User: How can a small helical binder grip a surface that mixes exposed aromatic and aliphatic side chains with scattered charges? The target is the ribosomal protein bS18 alanine N-acetyltransferase from Pseudomonadota.

Target sequence: MLSAQVEILPLGHGDVDEMLAVEKGVYAFPWTRGNFVDSIVAGYSVWGCRVAGDLVGYFVVMLALDEAHLLNLSVTEKRQGMGFGALLLRHAMQSARRAGAVVLLLEVRRSNTRALALYEHFGFQQIGVRRDYYAAALGREDALVLQHVLEEVSG

Starting minibinder: MIREKAREVLKEVKEELGDLKPFLDAFNEAVARFKQQPGFGIYPAINKSNLSKKVKRKLLDLAKELSVEEFKELLEEAVKQ

Backbone model:
């Protein structure tokens, strides 16, 4: 089948093993199977990008009041640097807007320079630091808290 | 200053919920399930609560200013009251 097409589709319980495989290949401290299952059960926005049927990446977005939180945005190592992260982020922002959010928030490791470059390209702004937030090989690592305004609010 | 403001907000939370113990339990469960990102334990607990939108907003704002441990300590303190 020649489907060179890129598809972004909702993911469900049947996709958890594929997401976990990508997650374990990308992160030293990956989400657990339970974290993915919990996200689906809670009704969070879980979408994946497939190329010729292969899962390339995914995102998880949670809504809290009018704030959307990008809990996870991941792309397989082999497909990084090819624009899939930006594609998924655009879809995550659209998903957040459709759900009524006015901002998209995320936390990112200080050491994750690729993700930081992506978020800076999209105009995310740092609004805080959470000390010792992420697990690390020795101790813990700080998270940068970033925000992007999804639409301007007129008074 | 921020800790005293948090106590005031948690008093409002207790007034709306009546009993903070279920809220503390939900918070602890969520944090335990998201060890990689424990700050996200706060958001599900707030989101699932029966709190008014006004008080939820105050809690979401506090969650951005307090560490998870500070929030837990203050919540535990409020439960004992």
């Amino acid at each position: 089948m020649l489907s060179a097409q890129v598809e972004i589709l909702p993911l469900g319980h049947g996709d958890v093993d594929e997401m976990l495989a990508v997650e374990k290949g990308v992160y030293a401290f990956p989400w657990t199977r339970g974290n993915f299952v919990d996200s689906i059960v809670a009704g969070y926005s879980v979408w994946g990008c497939r190329v010729a049927g292969d899962l390339v990446g995914y995102f998880v977005v949670m809504l809290a009041l009018d704030e959307a939180h990008l809990l996870n945005l991941s792309v397989t190592e082999k497909r990084q640097g090819m624009g899939f992260g930006a594609l998924l982020l655009r879809h995550a922002m659209q998903s957040a807007r459709r759900a009524g959010a006015v901002v998209l928030l995320l936390e990112v490791r200080r050491s994750n320079t690729r993700a930081l470059a992506l978020y800076e390209h999209f105009g995310f702004q740092q609004i805080g630091v959470r000390r010792d937030y992420y697990a690390a090989a020795l101790g813990r690592e700080d998270a940068l808290v970033l925000q992007h305004v999804l639409e301007e609010v007129s008074g | 200053m921020i800790r005293e403001k948090a106590r005031e907000v948690l008093k409002e939370v207790k007034e709306e919920l009546g009993d903070l113990k279920p809220f503390l339990d939900a918070f602890n469960e969520a944090v335990a399930r998201f060890k990689q990102q424990p700050g996200f334990g706060i958001y599900p607990a707030i989101n699932k609560s029966n709190l008014s939108k006004k008080v939820k907003r105050k809690l979401l704002d506090l969650a951005k200013e307090l560490s998870v441990e500070e929030f837990k300590e203050l919540l535990e303190e409020a439960v004992k009251q």

Advisor: It has to cover nonpolar patches, such as the target's Trp31 and Leu65, while finding partners for charged groups, such as Asp38, Glu107 and Arg130. All structures and binding outcomes here are computed predictions, not experimental measurements. Each mutant is compared with the parent, the best binder so far.

User: What happens on changing the binder's glutamine 36 to proline?

Advisor: Predicted affinity falls. In this loop, Gln36 hydrogen-bonds to the backbone of target Pro30, whereas proline only grazes the surface. The lost bond or a more constrained loop may contribute.

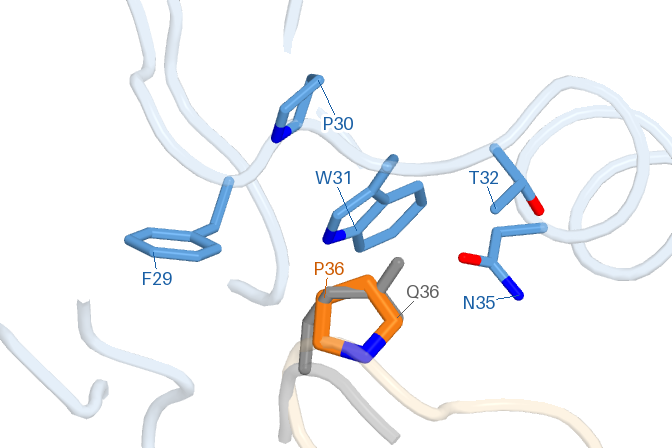
Glutamine 36 to proline near target Pro30 and Trp31, with the old side chain gray, the new one orange and the target's residues blue. Here and below, any dashes link polar atoms that lie close in one sampled model; only those that persist from model to model count as bonds in the text.

User: And glutamine 36 to proline together with glutamine 37 to threonine?

Advisor: This mutant also scores below the parent. Proline rests against target Phe29, and Thr37 still touches target Tyr133 and Tyr134, but the glutamines' hydrogen bonds to target Pro30 and Trp31 disappear. Threonine may be too short to reach Trp31.

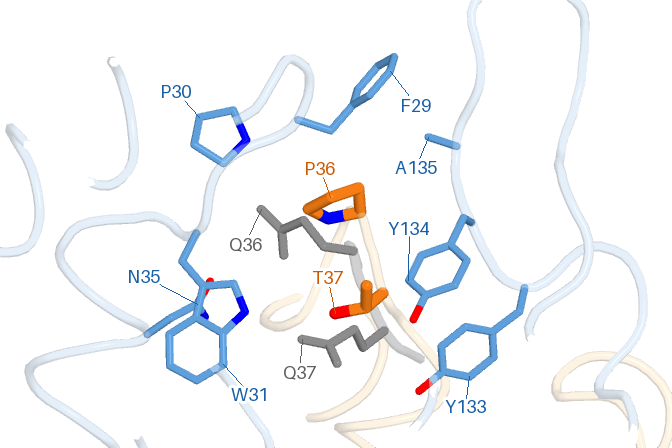
Glutamine 36 to proline and glutamine 37 to threonine, near target Phe29, Trp31 and Tyr133.

User: What about arginine 57 to isoleucine with lysine 64 to isoleucine, in helix 4?

Advisor: The predicted effect is strongly negative. The original residues form salt bridges with target Asp66 and Glu67, respectively, which isoleucine cannot do. No reliable bound arrangement emerges, so the new contacts are unknown, as is each replacement's share.

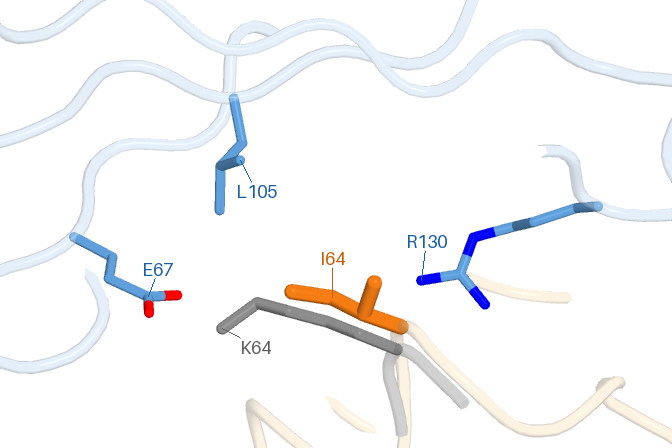
Lysine 64 to isoleucine, near target Glu67, Leu105 and Arg130.

User: Arginine 33 to lysine, with alanine 63 to glycine?

Advisor: The pair is expected to reduce affinity. Both keep their backbone hydrogen bonds, to target Asn35 and Arg130 respectively, but Lys33 merely touches target Asp38 where arginine forms a salt bridge. Glycine might also loosen helix 4.

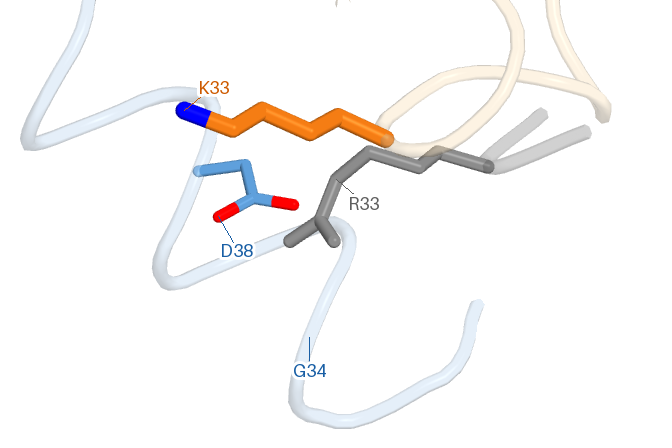
Arginine 33 to lysine, near target Gly34 and Asp38.

User: How does glutamine 36 to leucine fare?

Advisor: It is predicted to impair binding. Leucine makes no lasting contact, and the binder's Phe34 and Gln37 both lose hold of target Trp31, suggesting that the surrounding loop shifts.

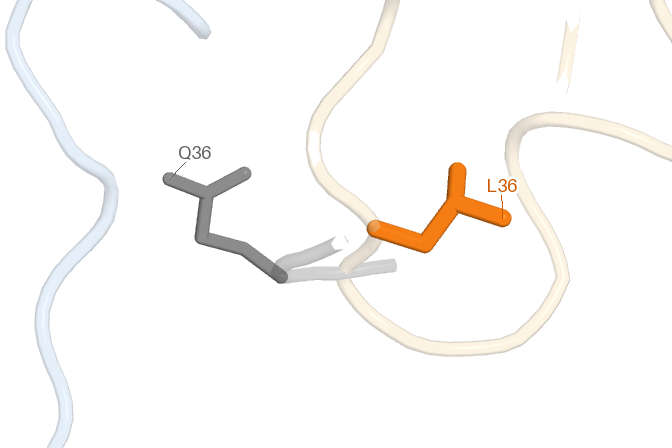
Glutamine 36 to leucine, with the old binder overlaid on the new pose and no target residue close enough to draw.

User: Glycine 39 to serine, in helix 3?

Advisor: Predicted affinity rises, and this mutant becomes the parent. Glycine hardly reaches target Arg130 and Tyr133. Serine sits against both, hydrogen-bonds to target Glu107 and Tyr133, and adds a backbone bond to Tyr133. A small hydroxyl group seems well matched to this polar spot.

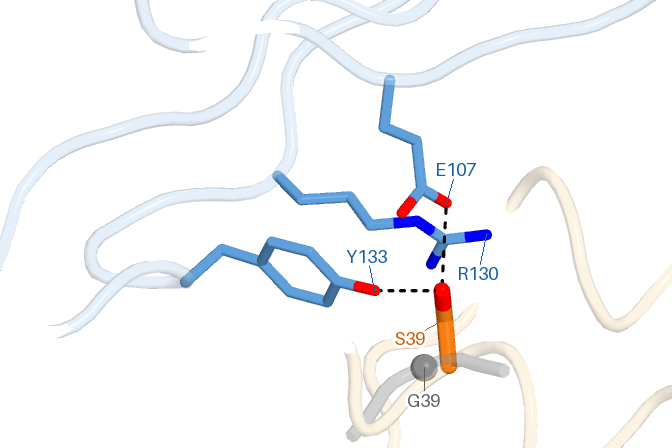
Glycine 39 to serine, among target Glu107, Arg130 and Tyr133.

User: What does arginine 33 to leucine do?

Advisor: It is expected to reduce affinity sharply. The backbone bond to target Asn35 survives, but the salt bridge with target Asp38 goes. Both mutants that lose this bridge score below their parent, which suggests that it matters.

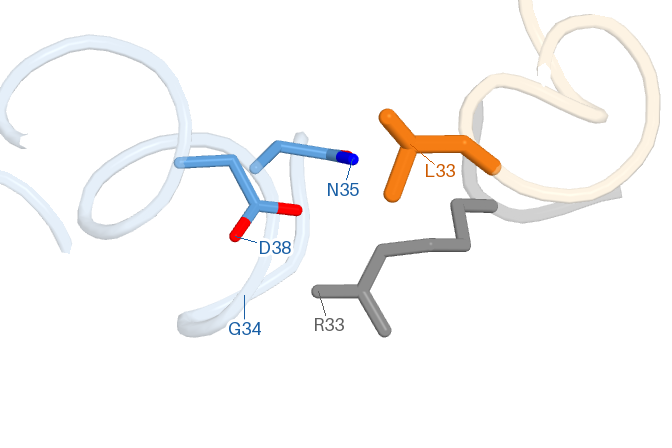
Arginine 33 to leucine, near target Asn35 and Asp38.

User: And tyrosine 43 to aspartate, in helix 3?

Advisor: Predicted affinity falls steeply. Tyrosine lies against target Met62 and His69 and hydrogen-bonds to Arg130, while aspartate holds on to nothing. The binder's Ser39 also loses its bond to target Glu107. Aspartate is probably too short, and nearby Glu107 may repel it.

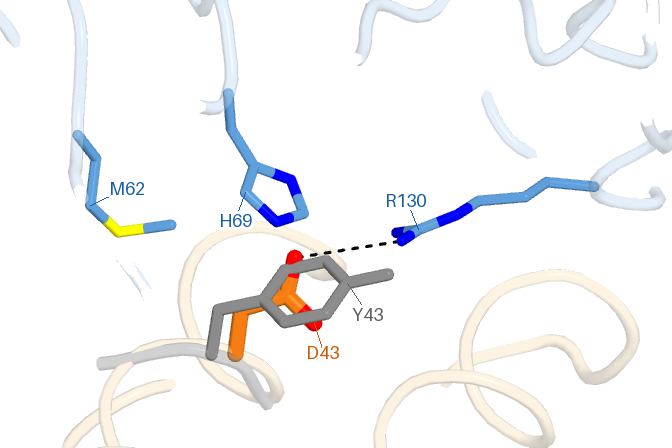
Tyrosine 43 to aspartate, near target Met62, His69 and Arg130.

User: Phenylalanine 34 to tryptophan, with glutamine 36 to aspartate?

Advisor: Together they are predicted to improve binding, and both carry forward. Trp34 keeps phenylalanine's contacts with target Trp31 and Asn35, perhaps covering more surface, and the binder's Phe40 now reaches Trp31 too. Asp36 only brushes target Tyr133, so the bond to target Pro30 is dispensable here. Neither replacement can be credited alone.

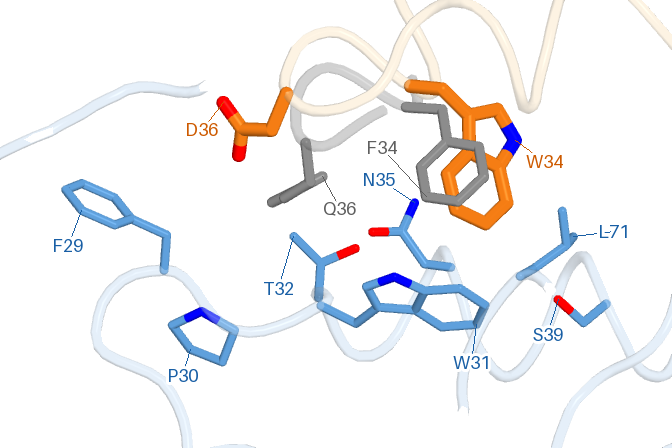
Phenylalanine 34 to tryptophan and glutamine 36 to aspartate, near target Pro30, Trp31 and Asn35.

User: What about isoleucine 42 to methionine, in helix 3?

Advisor: The predicted effect is positive, making this the new parent. Isoleucine has no persistent target contact, and methionine just skims target Arg130. So faint a touch does not readily explain the gain.

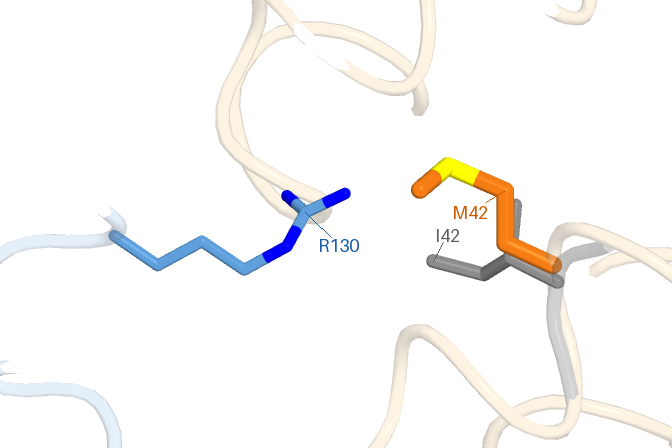
Isoleucine 42 to methionine, beside target Arg130.

User: Lysine 53 to valine, with lysine 64 to glutamine?

Advisor: Predicted affinity is essentially unchanged, so the parent stays. Val53 still lies against target Leu65. Gln64 gives up the salt bridge with target Glu67, while the binder's Tyr43 gains a hydrogen bond to target Glu107, possibly compensating.

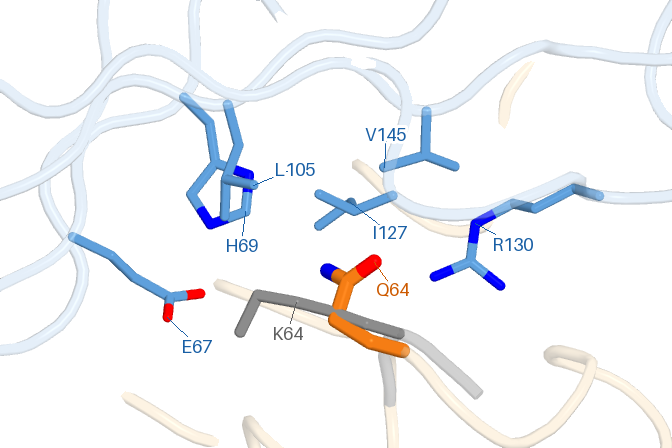
Lysine 64 to glutamine, near target Glu67, Leu105 and Arg130.

User: Proline 44 to lysine, with alanine 63 to valine?

Advisor: This mutant scores about level with the parent and is not kept. Lys44 trades proline's contact with target Met62 for glancing ones with target Asp38 and Tyr44. Val63 retains the bond to target Arg130, as suits an interaction made by the backbone.

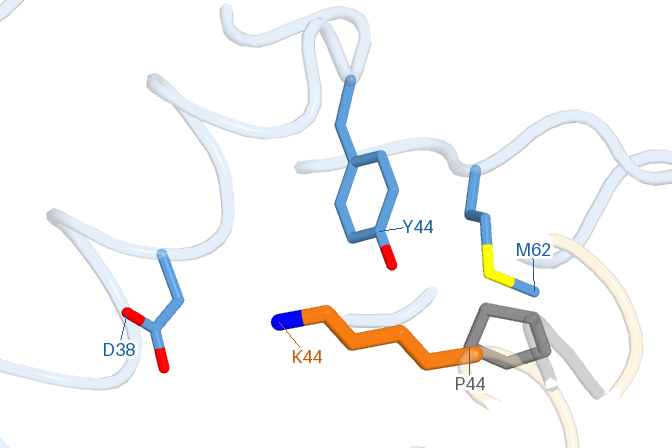
Proline 44 to lysine, near target Asp38, Tyr44 and Met62.

User: Tyrosine 43 to lysine, with asparagine 47 to glycine?

Advisor: The predicted effect is large and negative. Lys43 gains a salt bridge with target Glu107 and a hydrogen bond to His69, but lacks tyrosine's bond to Arg130. Gly47 loses asparagine's bonds to the backbone of target Leu63 and Leu65. The new interactions apparently cannot offset these losses, though either replacement could dominate.

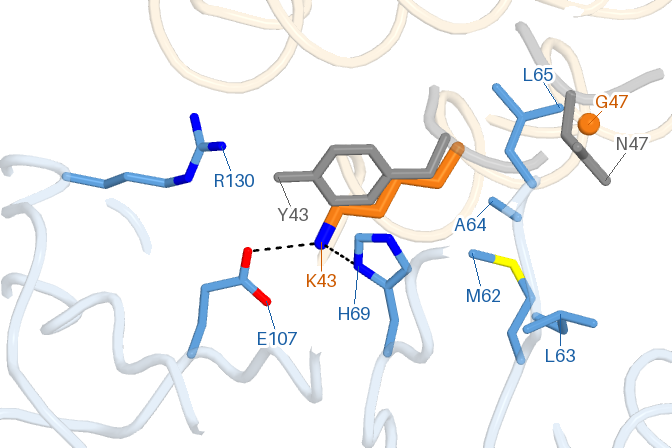
Tyrosine 43 to lysine and asparagine 47 to glycine, near target Leu63, Leu65, His69 and Glu107.

User: Glutamine 37 to asparagine, with methionine 42 to glycine?

Advisor: The combination is predicted to impair binding severely. The shorter Asn37 touches target Trp31 without hydrogen-bonding to it and leaves target Tyr133 and Tyr134. Gly42 makes no stable contact, and the binder's Ser39 loses its side-chain hydrogen bonds. This pair cannot show which replacement is responsible.

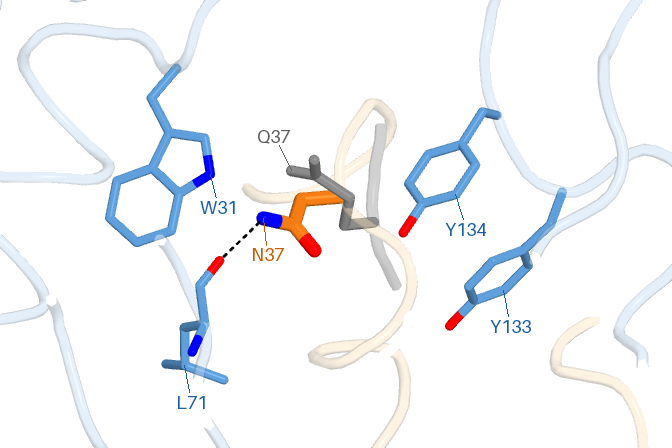
Glutamine 37 to asparagine, near target Trp31, Tyr133 and Tyr134.

User: Tyrosine 43 to histidine, with lysine 53 to arginine?

Advisor: Predicted affinity falls. His43 stays against target His69 but lacks the bond to Arg130, while Arg53 adds a salt bridge with target Asp66. All three mutants replacing Tyr43 lose that bond, so it is a plausible cause, though not isolated here.

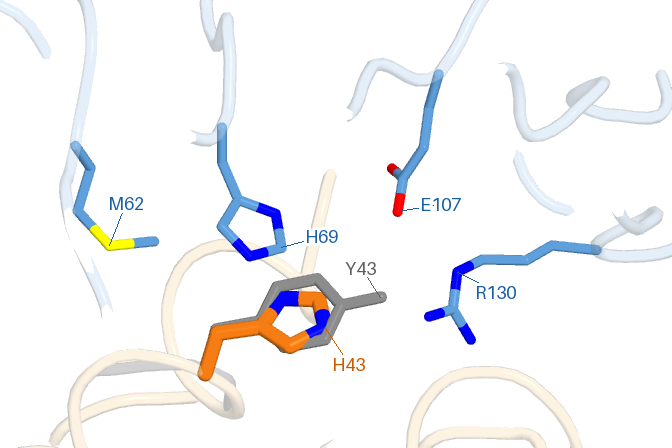
Tyrosine 43 to histidine, near target His69, Glu107 and Arg130.

User: And methionine 42 to glycine alone?

Advisor: It scores far below the parent. Little direct contact is lost, but three other hydrogen bonds vanish: binder Gln37 to target Trp31, binder Tyr43 to target Arg130, and binder Asn47 to target Leu65. Glycine may destabilize helix 3 and displace these groups. This replacement could therefore account for the predicted drop seen alongside Asn37.

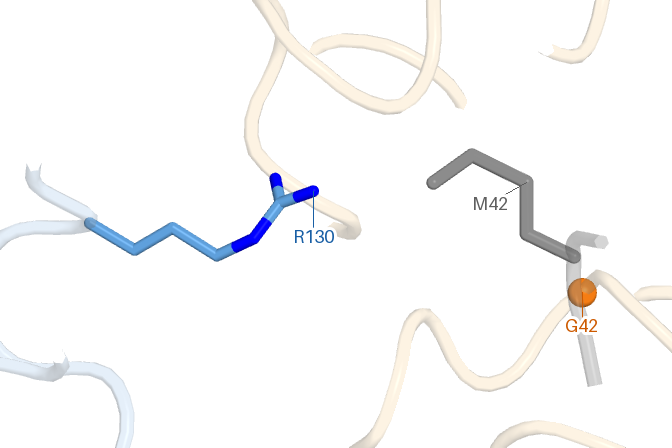
Methionine 42 to glycine, beside target Arg130.

User: Which design is best overall?

Advisor: The one combining phenylalanine 34 to tryptophan, glutamine 36 to aspartate, glycine 39 to serine and isoleucine 42 to methionine. Its predicted affinity is far above that of the starting binder, and its interface is modelled with confidence.

Final sequence: MIREKAREVLKEVKEELGDLKPFLDAFNEAVARWKDQPSFGMYPAINKSNLSKKVKRKLLDLAKELSVEEFKELLEEAVKQ

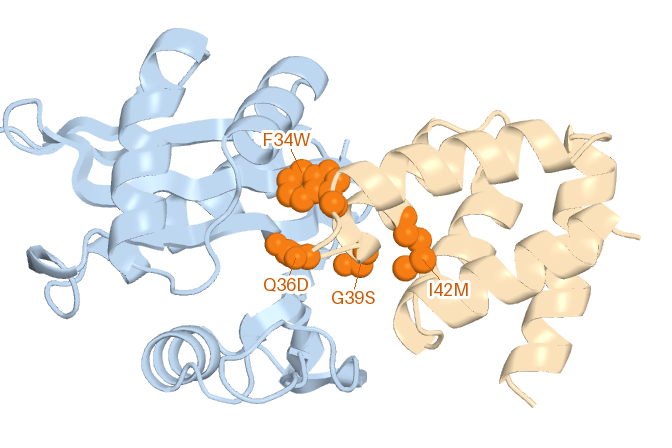
The whole final complex, with the target pale blue, the binder pale orange and side chains that differ from the start as orange spheres.

User: So what does this target want from a binder?

Advisor: The predictions favor aromatic packing supported by well-placed polar groups. Toward the binder's loop, that means Arg33 paired with target Asp38, an aromatic residue at 34 against target Trp31, and Gln37 hydrogen-bonding to that ring. Tryptophan at 34 and aspartate at 36 are supported only as a pair.

In helix 3, they favor a small hydroxyl at 39 for target Glu107 and Tyr133, methionine at 42, and tyrosine at 43 spanning target His69 and Arg130. The binder's Phe40 covers target Trp31 and Leu71, and its Asn47 bonds to the target's backbone.

In helix 4, the binder's Arg57 and Leu60 cover target Leu65, with Arg57 and Lys64 meeting target Asp66 and Glu67. Binder positions 44, 53, 63 and 64 tolerate some change, at least in the pairs tried.

The predictions argue against leucine at 33, proline or leucine at 36, glycine at 42, aspartate at 43, and isoleucine at both 57 and 64 together.